Swap by swap along a minibinder for a Steinernema protein

The target was a nerve growth factor-related domain-containing protein from Steinernema.

Target sequence: MAYKALLYVMLTSVALLSAEELLVEQKVDVCEQTAQWEFLEETETIDKRTVSVIQRPGQNQPFFVVRCNPDKESRPCDGVTNRSGCETRFNIVPALVENEATELGMEWAMIRVPGQCVCSRFVNVTISV

Starting binder, 63 residues: DDDEEEEALFQLRMEDYAAEAAELGMSPEIFREFVDFLKEDGKSPSEIIYQAQQALEQMRAFQ

Modelled complex:
């Protein structure tokens, strides 16, 4: 009688201890980002001129925009021990932009659109002096 | 040699792309500036070809 109750307690105790030691592996991104379609209205060309993107009925121009989360930008990448930072990288894409100097008031330009959020690590390089 | 031939073929391809951009309404000088920017940014020839094709495809789709 008594040893069966002891055995039951021992078995249940072992089961509880085993459950408490379970590790679960999860994937975590090292940089937080947002990714969405946007109708950008103002942006820069590759030569860093500010331009207005044509956005009007029948001529709306969507772009797929990927940015680092502003709260995390320039902060160390999550889980990276070396000196690092998350930074937004830009794609160069064509867009119709406003240009009052043209007959139609618009022109094709190459604009900068946020397209990646990447973790960069700093490394030392040797250069000739 | 093979590296010089590959560069020549790449340049011919970029000029064909610039001519197509002009047909679509983009100044070929603007298109060449785009290609030069990608080179200065360290993009490989295959990456530049891909991005040039995507840009032309976007312009064609808007037509």
């Amino acid at each position: 009688m008594a040893y069966k109750a002891l055995l039951y307690v021992m078995l249940t105790s072992v089961a509880l201890l085993s459950a408490e030691e379970l590790l679960v592996e999860q994937k975590v991104d090292v940089c937080e980002q947002t990714a969405q379609w946007e109708f950008l209205e103002e942006t820069e060309t590759i030569d860093k001129r500010t331009v207005s993107v044509i956005q009007r009925p029948g001529q709306n121009q969507p772009f797929f925009v990927v940015r680092c989360n502003p709260d995390k930008e320039s902060r160390p990448c999550d889980g990276v021990t070396n000196r690092s930072g998350c930074e937004t990288r830009f794609n160069i894409v064509p867009a119709l932009v406003e240009n009052e100097a043209t007959e139609l008031g618009m022109e094709w330009a190459m604009i900068r659109v946020p397209g990646q959020c990447v973790c960069s690590r700093f490394v030392n390089v040797t250069i000739s002096v | 040699d093979d590296d010089e031939e590959e560069e020549a073929l790449f340049q011919l391809r970029m000029e064909d792309y610039a001519a197509e951009a002009a047909e679509l309404g983009m100044s070929p000088e603007i298109f060449r500036e785009f290609v030069d920017f990608l080179k200065e940014d360290g993009k490989s020839p295959s990456e530049i070809i891909y991005q040039a094709q995507q840009a032309l495809e976007q312009m064609r789709a808007f037509q």

All structures and binding effects here are a model's informed guesses, and none was measured.

The first candidate put tyrosine in place of the binder's Phe31, isoleucine in place of Phe37 and tyrosine in place of Met59. What these swaps did to predicted binding was weaken it greatly. In the starting design, Phe31 had rested on the target's Met110, Phe37 on Ile46 and Ile92, and Met59 on Pro94 and Trp108. The candidate could not be placed reliably, so there were no new contacts to read, and the starting design remained the current lead.

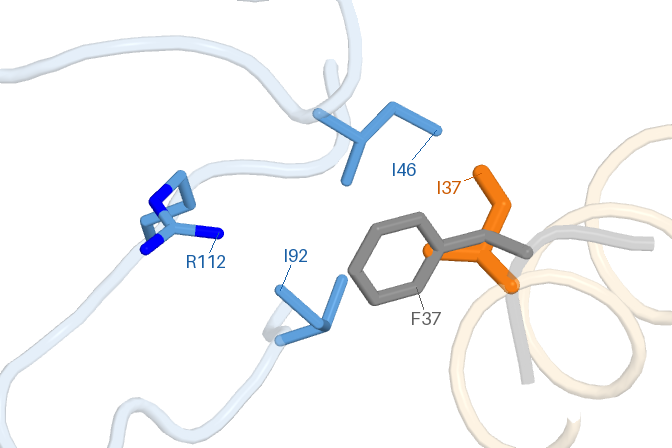
Isoleucine in place of Phe37 near the target's Ile46, Ile92 and Arg112, with the old side chain gray, the new one orange and target residues blue. The close-ups each come from a single predicted structure, whose polar contacts are dashed; the text goes by what most predictions agree on, which may be fewer bonds.

Next came phenylalanine in place of Leu24, threonine in place of Met26 and glycine in place of Met59. Put simply, the binder was expected to stick far less tightly. Leu24 had made a backbone hydrogen bond to the target's Trp108, and both methionines had lain against that ring. No dependable complex emerged, perhaps because threonine and glycine left too little side chain to cover it.

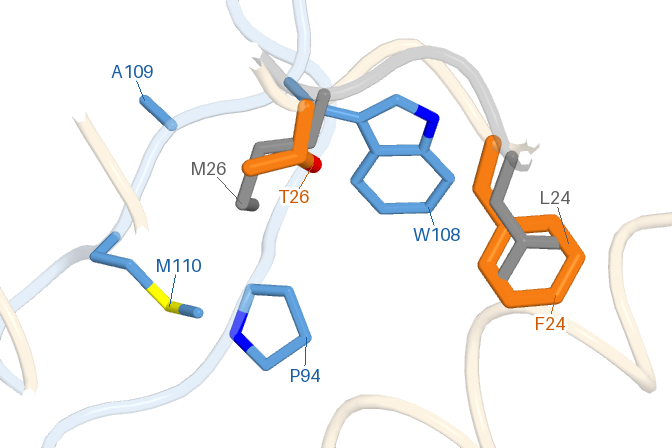
Threonine at 26 and phenylalanine at 24, overlaid on the lead's pose near the target's Trp108 and Met110.

With tryptophan in place of Gln58 and phenylalanine in place of Met59, the model suggested that recognition was severely hindered. Both original residues, on the binder's third helix, had touched the target's Pro94. Neighboring rigid rings may have crowded that spot, though the position of the binder was too uncertain to tell.

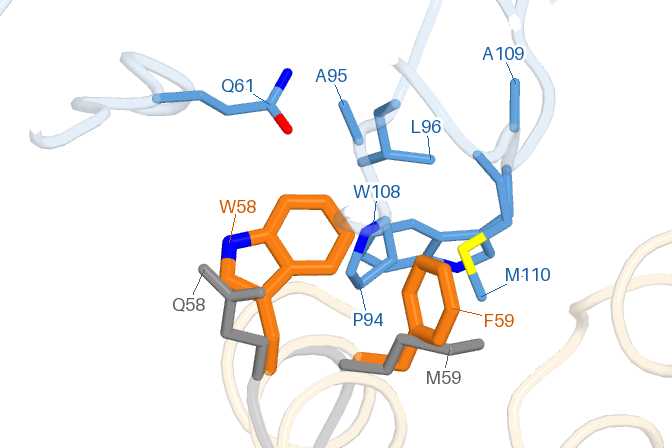
Tryptophan at 58 and phenylalanine at 59, overlaid on the lead's pose near the target's Pro94 and Trp108.

For tryptophan in place of Met26 and leucine in place of Phe62, the computed effect on affinity was strongly detrimental. Met26 had reached from a binder loop to the target's Trp108 and Met110, while Phe62 had spanned Gln59, Gln61, Leu96 and Trp108. The model found no convincing arrangement. Both swaps kept a hydrophobic side chain, which hinted that shape mattered too.

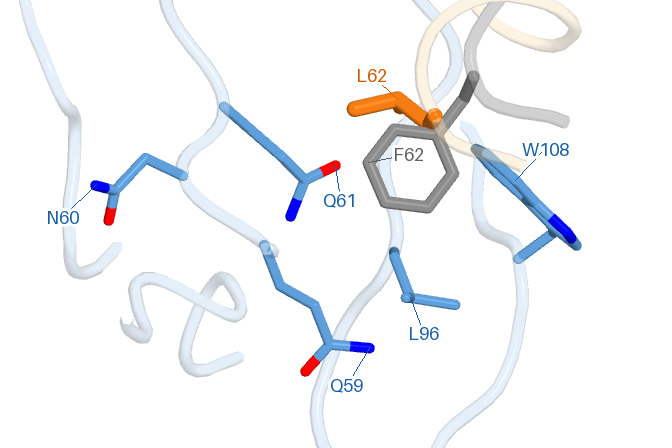
Leucine in place of Phe62 near the target's Gln59, Gln61, Leu96 and Trp108.

Another candidate carried lysine in place of Met26, glutamine in place of Glu33 and glutamate in place of Phe62. What they did to modelled binding was weaken it sharply, leaving no trustworthy complex. Glutamine removed a negative charge that had sat near the target's Asp47, but any benefit was probably swamped by putting charges where nonpolar side chains had covered Trp108.

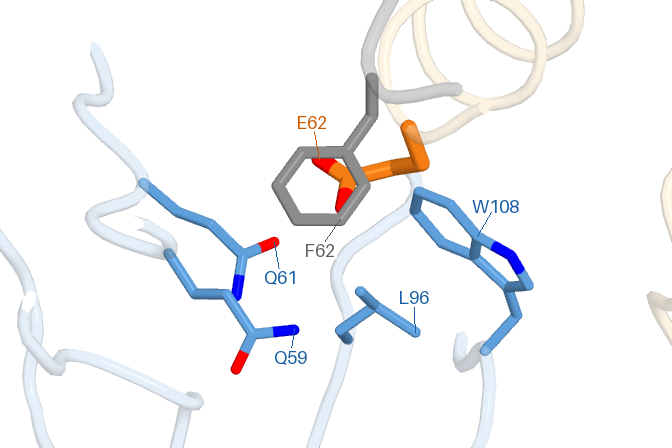
Glutamate in place of Phe62, overlaid on the lead's pose near the target's Leu96 and Trp108.

Then came tryptophan in place of Phe31, isoleucine in place of Phe34 and tyrosine in place of Ala55. In short, the predicted grip became much looser. The phenylalanines of the second helix had shared the target's Met110, with Phe34 also meeting Ile92, and Ala55 had sat against Pro94. A spot filled by a methyl group may have had no room for tyrosine, but with no settled pose the swaps could not be told apart.

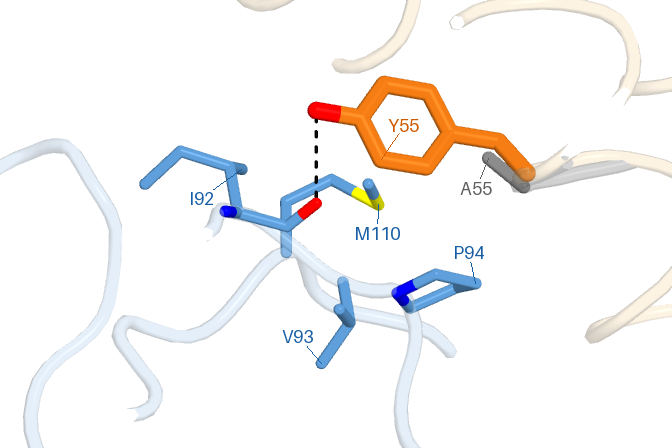
Tyrosine in place of Ala55 near the target's Ile92, Val93 and Pro94.

Tyrosine in place of Phe31, glutamine in place of Phe34 and glutamate in place of Gln51 together hindered recognition, the model suggested. Tyr31 and Gln34 still met the target's Met110, and position 51 had no lasting contact either way. Gln34 traded side-chain packing on the target's Ile92 for a hydrogen bond to its backbone, and the binder's Glu33 no longer sat close to the like-charged Asp47. Those apparent gains may not have repaid the loss of an aromatic ring on a greasy surface.

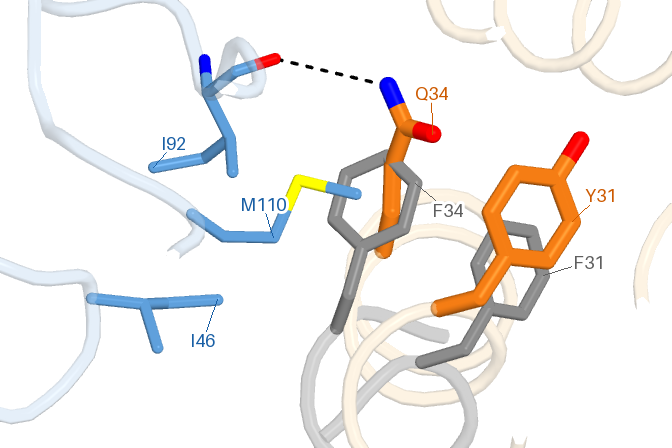
Glutamine at 34 and tyrosine at 31 near the target's Ile92 and Met110.

With arginine in place of Met26, glutamine in place of Phe34 and lysine in place of Ala55, the expected effect on affinity was very unfavorable. The old side chains had between them touched the target's Ile92, Pro94, Trp108 and Met110, which offer little to repay burying a charge. The candidate found no clear seat, and the starting design was still the current lead.

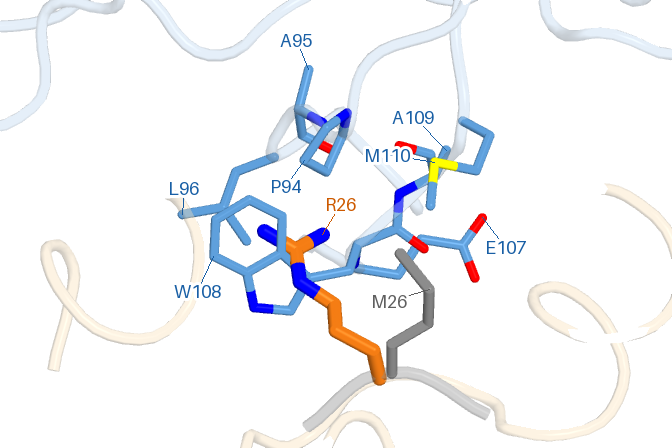
Arginine in place of Met26, overlaid on the lead's pose near the target's Trp108 and Met110.

The next candidate had tyrosine in place of Phe37, methionine in place of Ser46 and isoleucine in place of Met59. What this set did to predicted binding was strengthen it. Tyr37 kept the ring contact with the target's Ile46 and Ile92, and Ile59 stayed on Pro94 and Trp108. The binder's residue 46 made no regular contact before or after, and its Leu24 lost the backbone hydrogen bond to Trp108. A stiffer, branched side chain at 59 may have fitted more snugly, but the contacts did not explain the gain. All three swaps went forward in the new current lead.

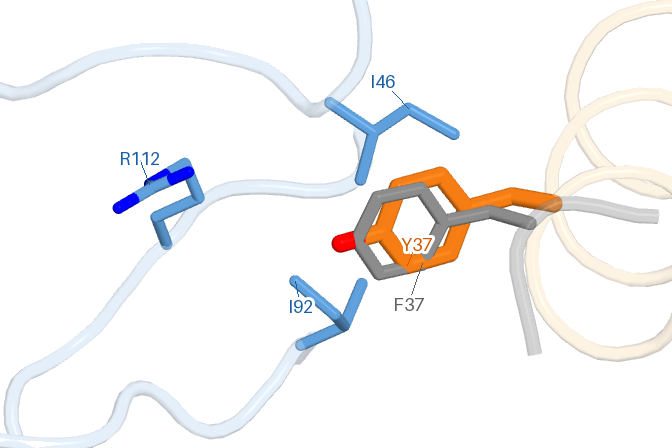
Tyrosine in place of Phe37 near the target's Ile46, Ile92 and Arg112.

On that background came histidine in place of Gln58 and threonine in place of Ile59. Put simply, this binder was predicted to hold on far more weakly, and it could not be docked with any certainty. Both old residues had leaned on the target's Pro94. Threonine is branched like isoleucine but smaller and polar, so it may have covered Pro94 and Trp108 poorly.

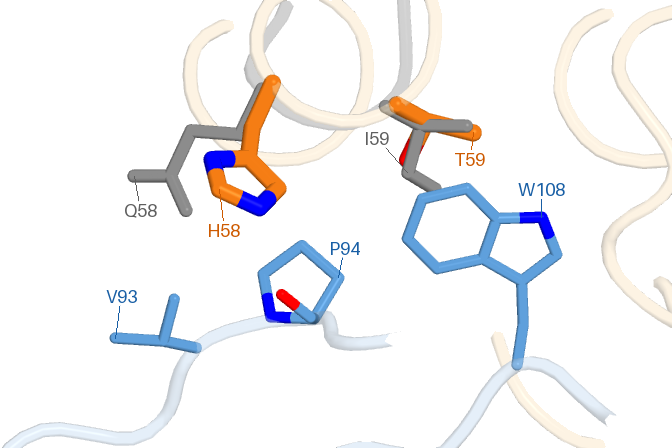
Histidine at 58 and threonine at 59 near the target's Pro94 and Trp108.

For glutamate in place of Gly25 and glutamate in place of Phe62, the model suggested much poorer recognition. Position 25 only grazed the target's Trp108 in either form. Glu62 still touched Trp108 but gave up Gln59, Gln61 and Leu96, all of which the phenyl ring had reached. That shrunken footprint was a plausible cause, although losing a flexible loop glycine could also have contributed.

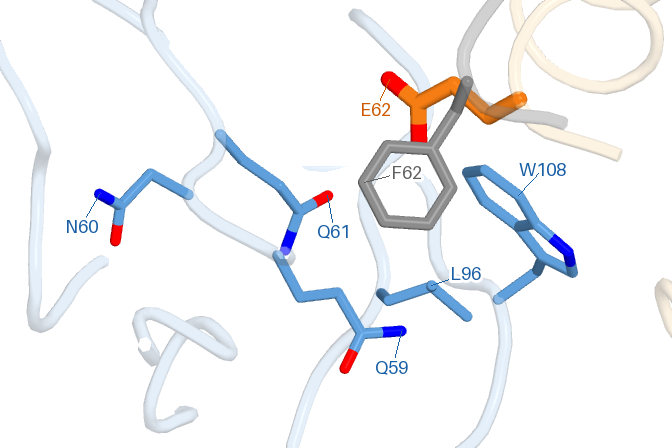
Glutamate in place of Phe62 near the target's Gln59, Gln61, Leu96 and Trp108.

With phenylalanine in place of Leu24 and tyrosine in place of Met26, the modelled effect on affinity was heavily detrimental. Leu24 now only brushed the target's Trp108, while Met26 had lain against both it and Met110. No reliable pose came back, and the rings may have been unable to follow that surface as a flexible methionine could.

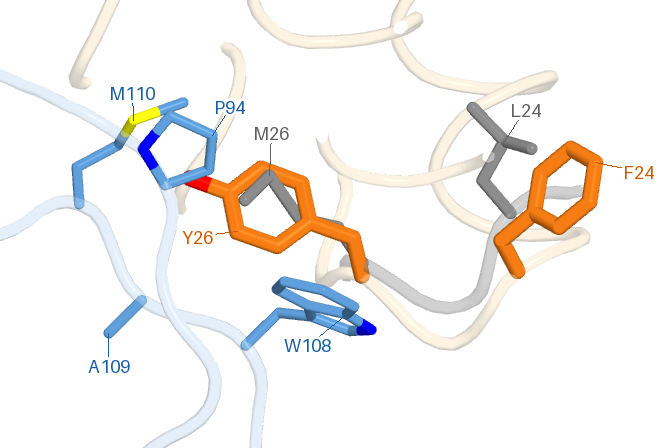
Tyrosine at 26 and phenylalanine at 24 near the target's Trp108 and Met110.

Isoleucine in place of Met26 came with methionine in place of Gln58. What the pair did to computed binding was weaken it drastically, with the binder's placement unresolved. Either the Met26 contact with the target's Trp108 and Met110 or the Gln58 contact with Pro94 could have been disturbed. By now small, branched, aromatic and charged replacements at 26 had all fared badly, suggesting a preference for a long, pliable, uncharged chain, though none was tried alone.

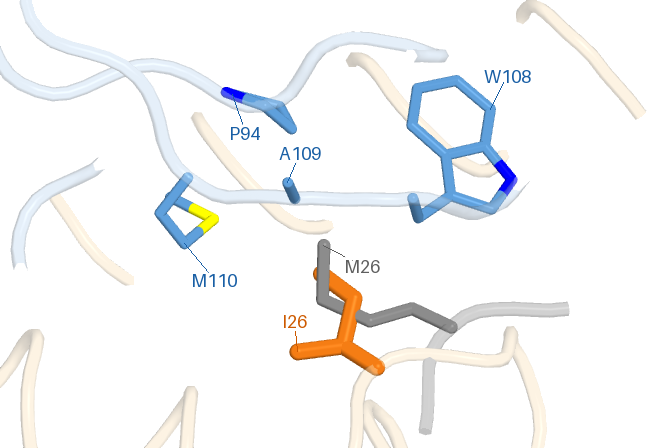
Isoleucine in place of Met26 near the target's Trp108 and Met110.

The following candidate put glutamine in place of Arg32, phenylalanine in place of Lys43 and valine in place of Ala52. Simply stated, it was expected to stick much less well, and no credible complex formed in the model. None of the original residues had consistently touched the target, so contacts gave no explanation. The binder's own fold or charge balance may have suffered.

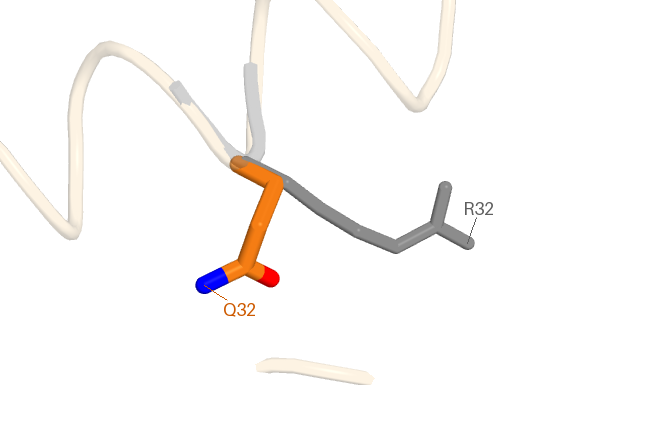
Glutamine in place of the binder's Arg32, with no target residue near enough to draw.

With glycine in place of Asp16, tyrosine in place of Phe34 and phenylalanine in place of Gln58, the model suggested that recognition fell steeply. Tyr34 kept the target's Ile92 and Met110, and Phe58 kept Pro94, but the binder's Phe62 slipped off the target's Gln59. Position 16 stayed out of contact. Glycine may have loosened the first helix, or the ring at 58 may have nudged Phe62. The current lead was unchanged.

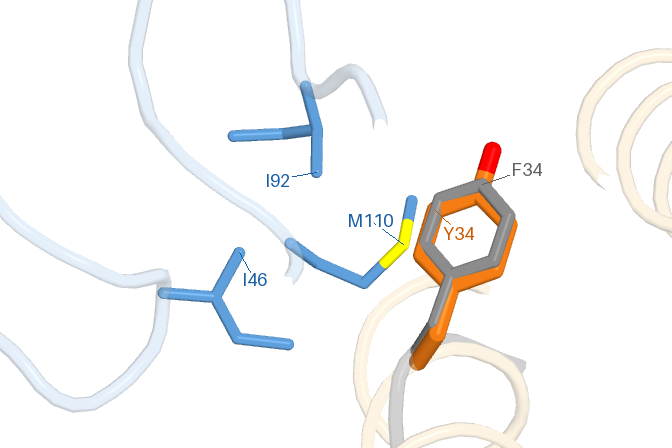
Tyrosine in place of Phe34 near the target's Ile46, Ile92 and Met110.

For threonine in place of Ile30 and tyrosine in place of Phe34, the predicted effect on affinity was beneficial. Tyr34 again covered the target's Ile92 and Met110. Ile30 had skimmed the target from Glu107 to Met110, and threonine skimmed the same stretch except for Glu107. Such similar contacts left the gain unexplained, but the result suggested that the previous candidate had suffered mainly from Gly16 or Phe58. Both swaps were carried into the current lead.

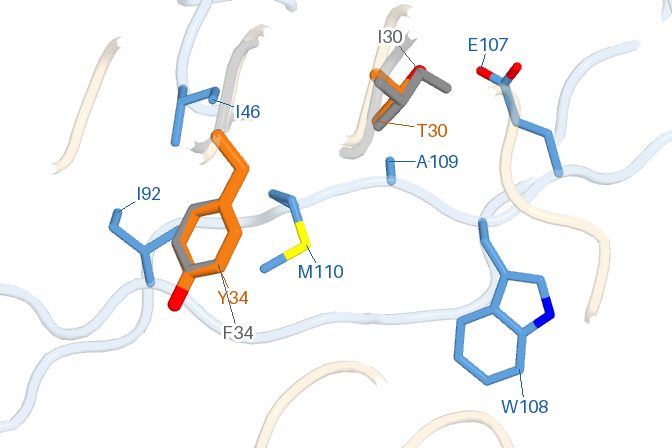
Tyrosine at 34 and threonine at 30 near the target's Ile92, Trp108, Ala109 and Met110.

Next were methionine in place of Tyr34, methionine in place of Ala55 and alanine in place of Ile59. What they did to expected binding was weaken it severely. The candidate lost the ring that had covered the target's Ile92 and Met110, and it reversed the small and large side chains beside Pro94. Hydrophobic bulk was apparently not interchangeable between these spots, though the complex was too uncertain to inspect.

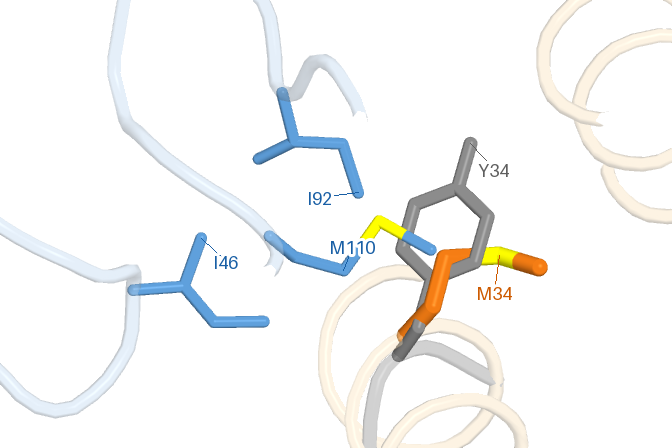
Methionine in place of Tyr34 near the target's Ile46, Ile92 and Met110.

Glutamine in place of Asp2 came with glutamate in place of Gln53. Put simply, the binder was predicted to stick about as before. Neither position engaged the target steadily before or after, and both stayed polar with no net change in charge. The swaps were not kept.

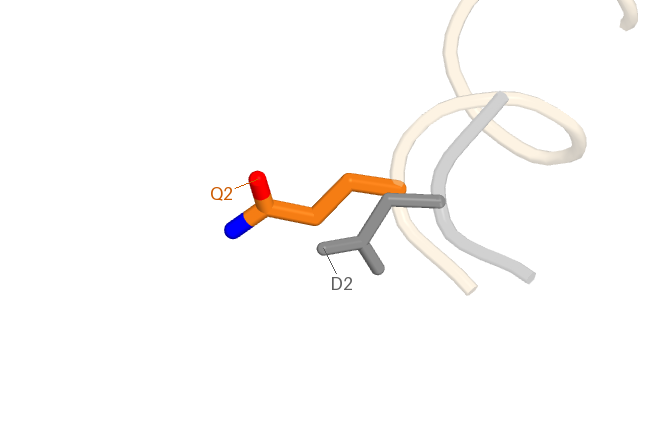
Glutamine in place of the binder's Asp2, with no target residue near enough to draw.

The best design overall therefore carried Thr30, Tyr34, Tyr37, Met46 and Ile59. It was predicted to bind far better than the starting design, with a confidently modelled interface.

Final sequence: DDDEEEEALFQLRMEDYAAEAAELGMSPETFREYVDYLKEDGKSPMEIIYQAQQALEQIRAFQ

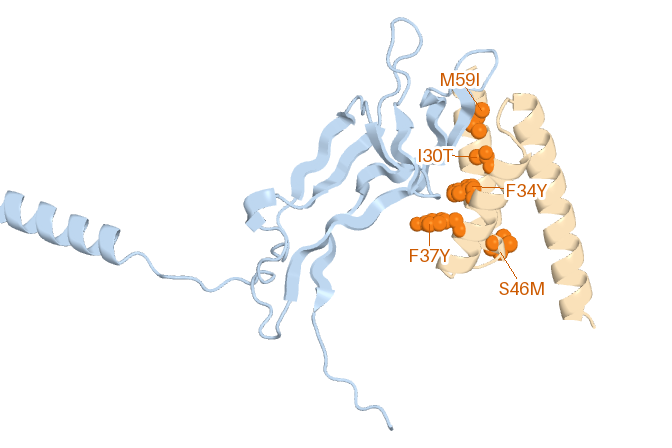
The final complex, with the target pale blue, the binder pale orange and the side chains that differ from the start as orange spheres.

For this target, the predictions favored close, largely nonpolar coverage of the strand residues Ile92, Pro94, Leu96, Trp108 and Met110, along with Ile46 in a loop. On the binder, that meant aromatic rings at 34 and 37, both tyrosine in the best design, over the target's Ile46, Ile92 and Met110. It meant a flexible methionine at 26 against Trp108 and Met110, and a small alanine at 55, glutamine at 58 and a medium aliphatic side chain such as isoleucine at 59 around Pro94. Phenylalanine at 62 linked the target's Leu96 and Trp108 to its loop glutamines.

The predictions disfavored charges at binder positions 26, 55 and 62, extra bulk at 55 and 58, rings or very small side chains at 59, and giving up the ring at 34, even for a hydrogen bond. Positions away from the interface were not always free to change, and the binder's Glu33 remained near the target's Asp47, a possible repulsion never tested alone. Because every candidate combined swaps, these preferences were inferences from patterns across the run.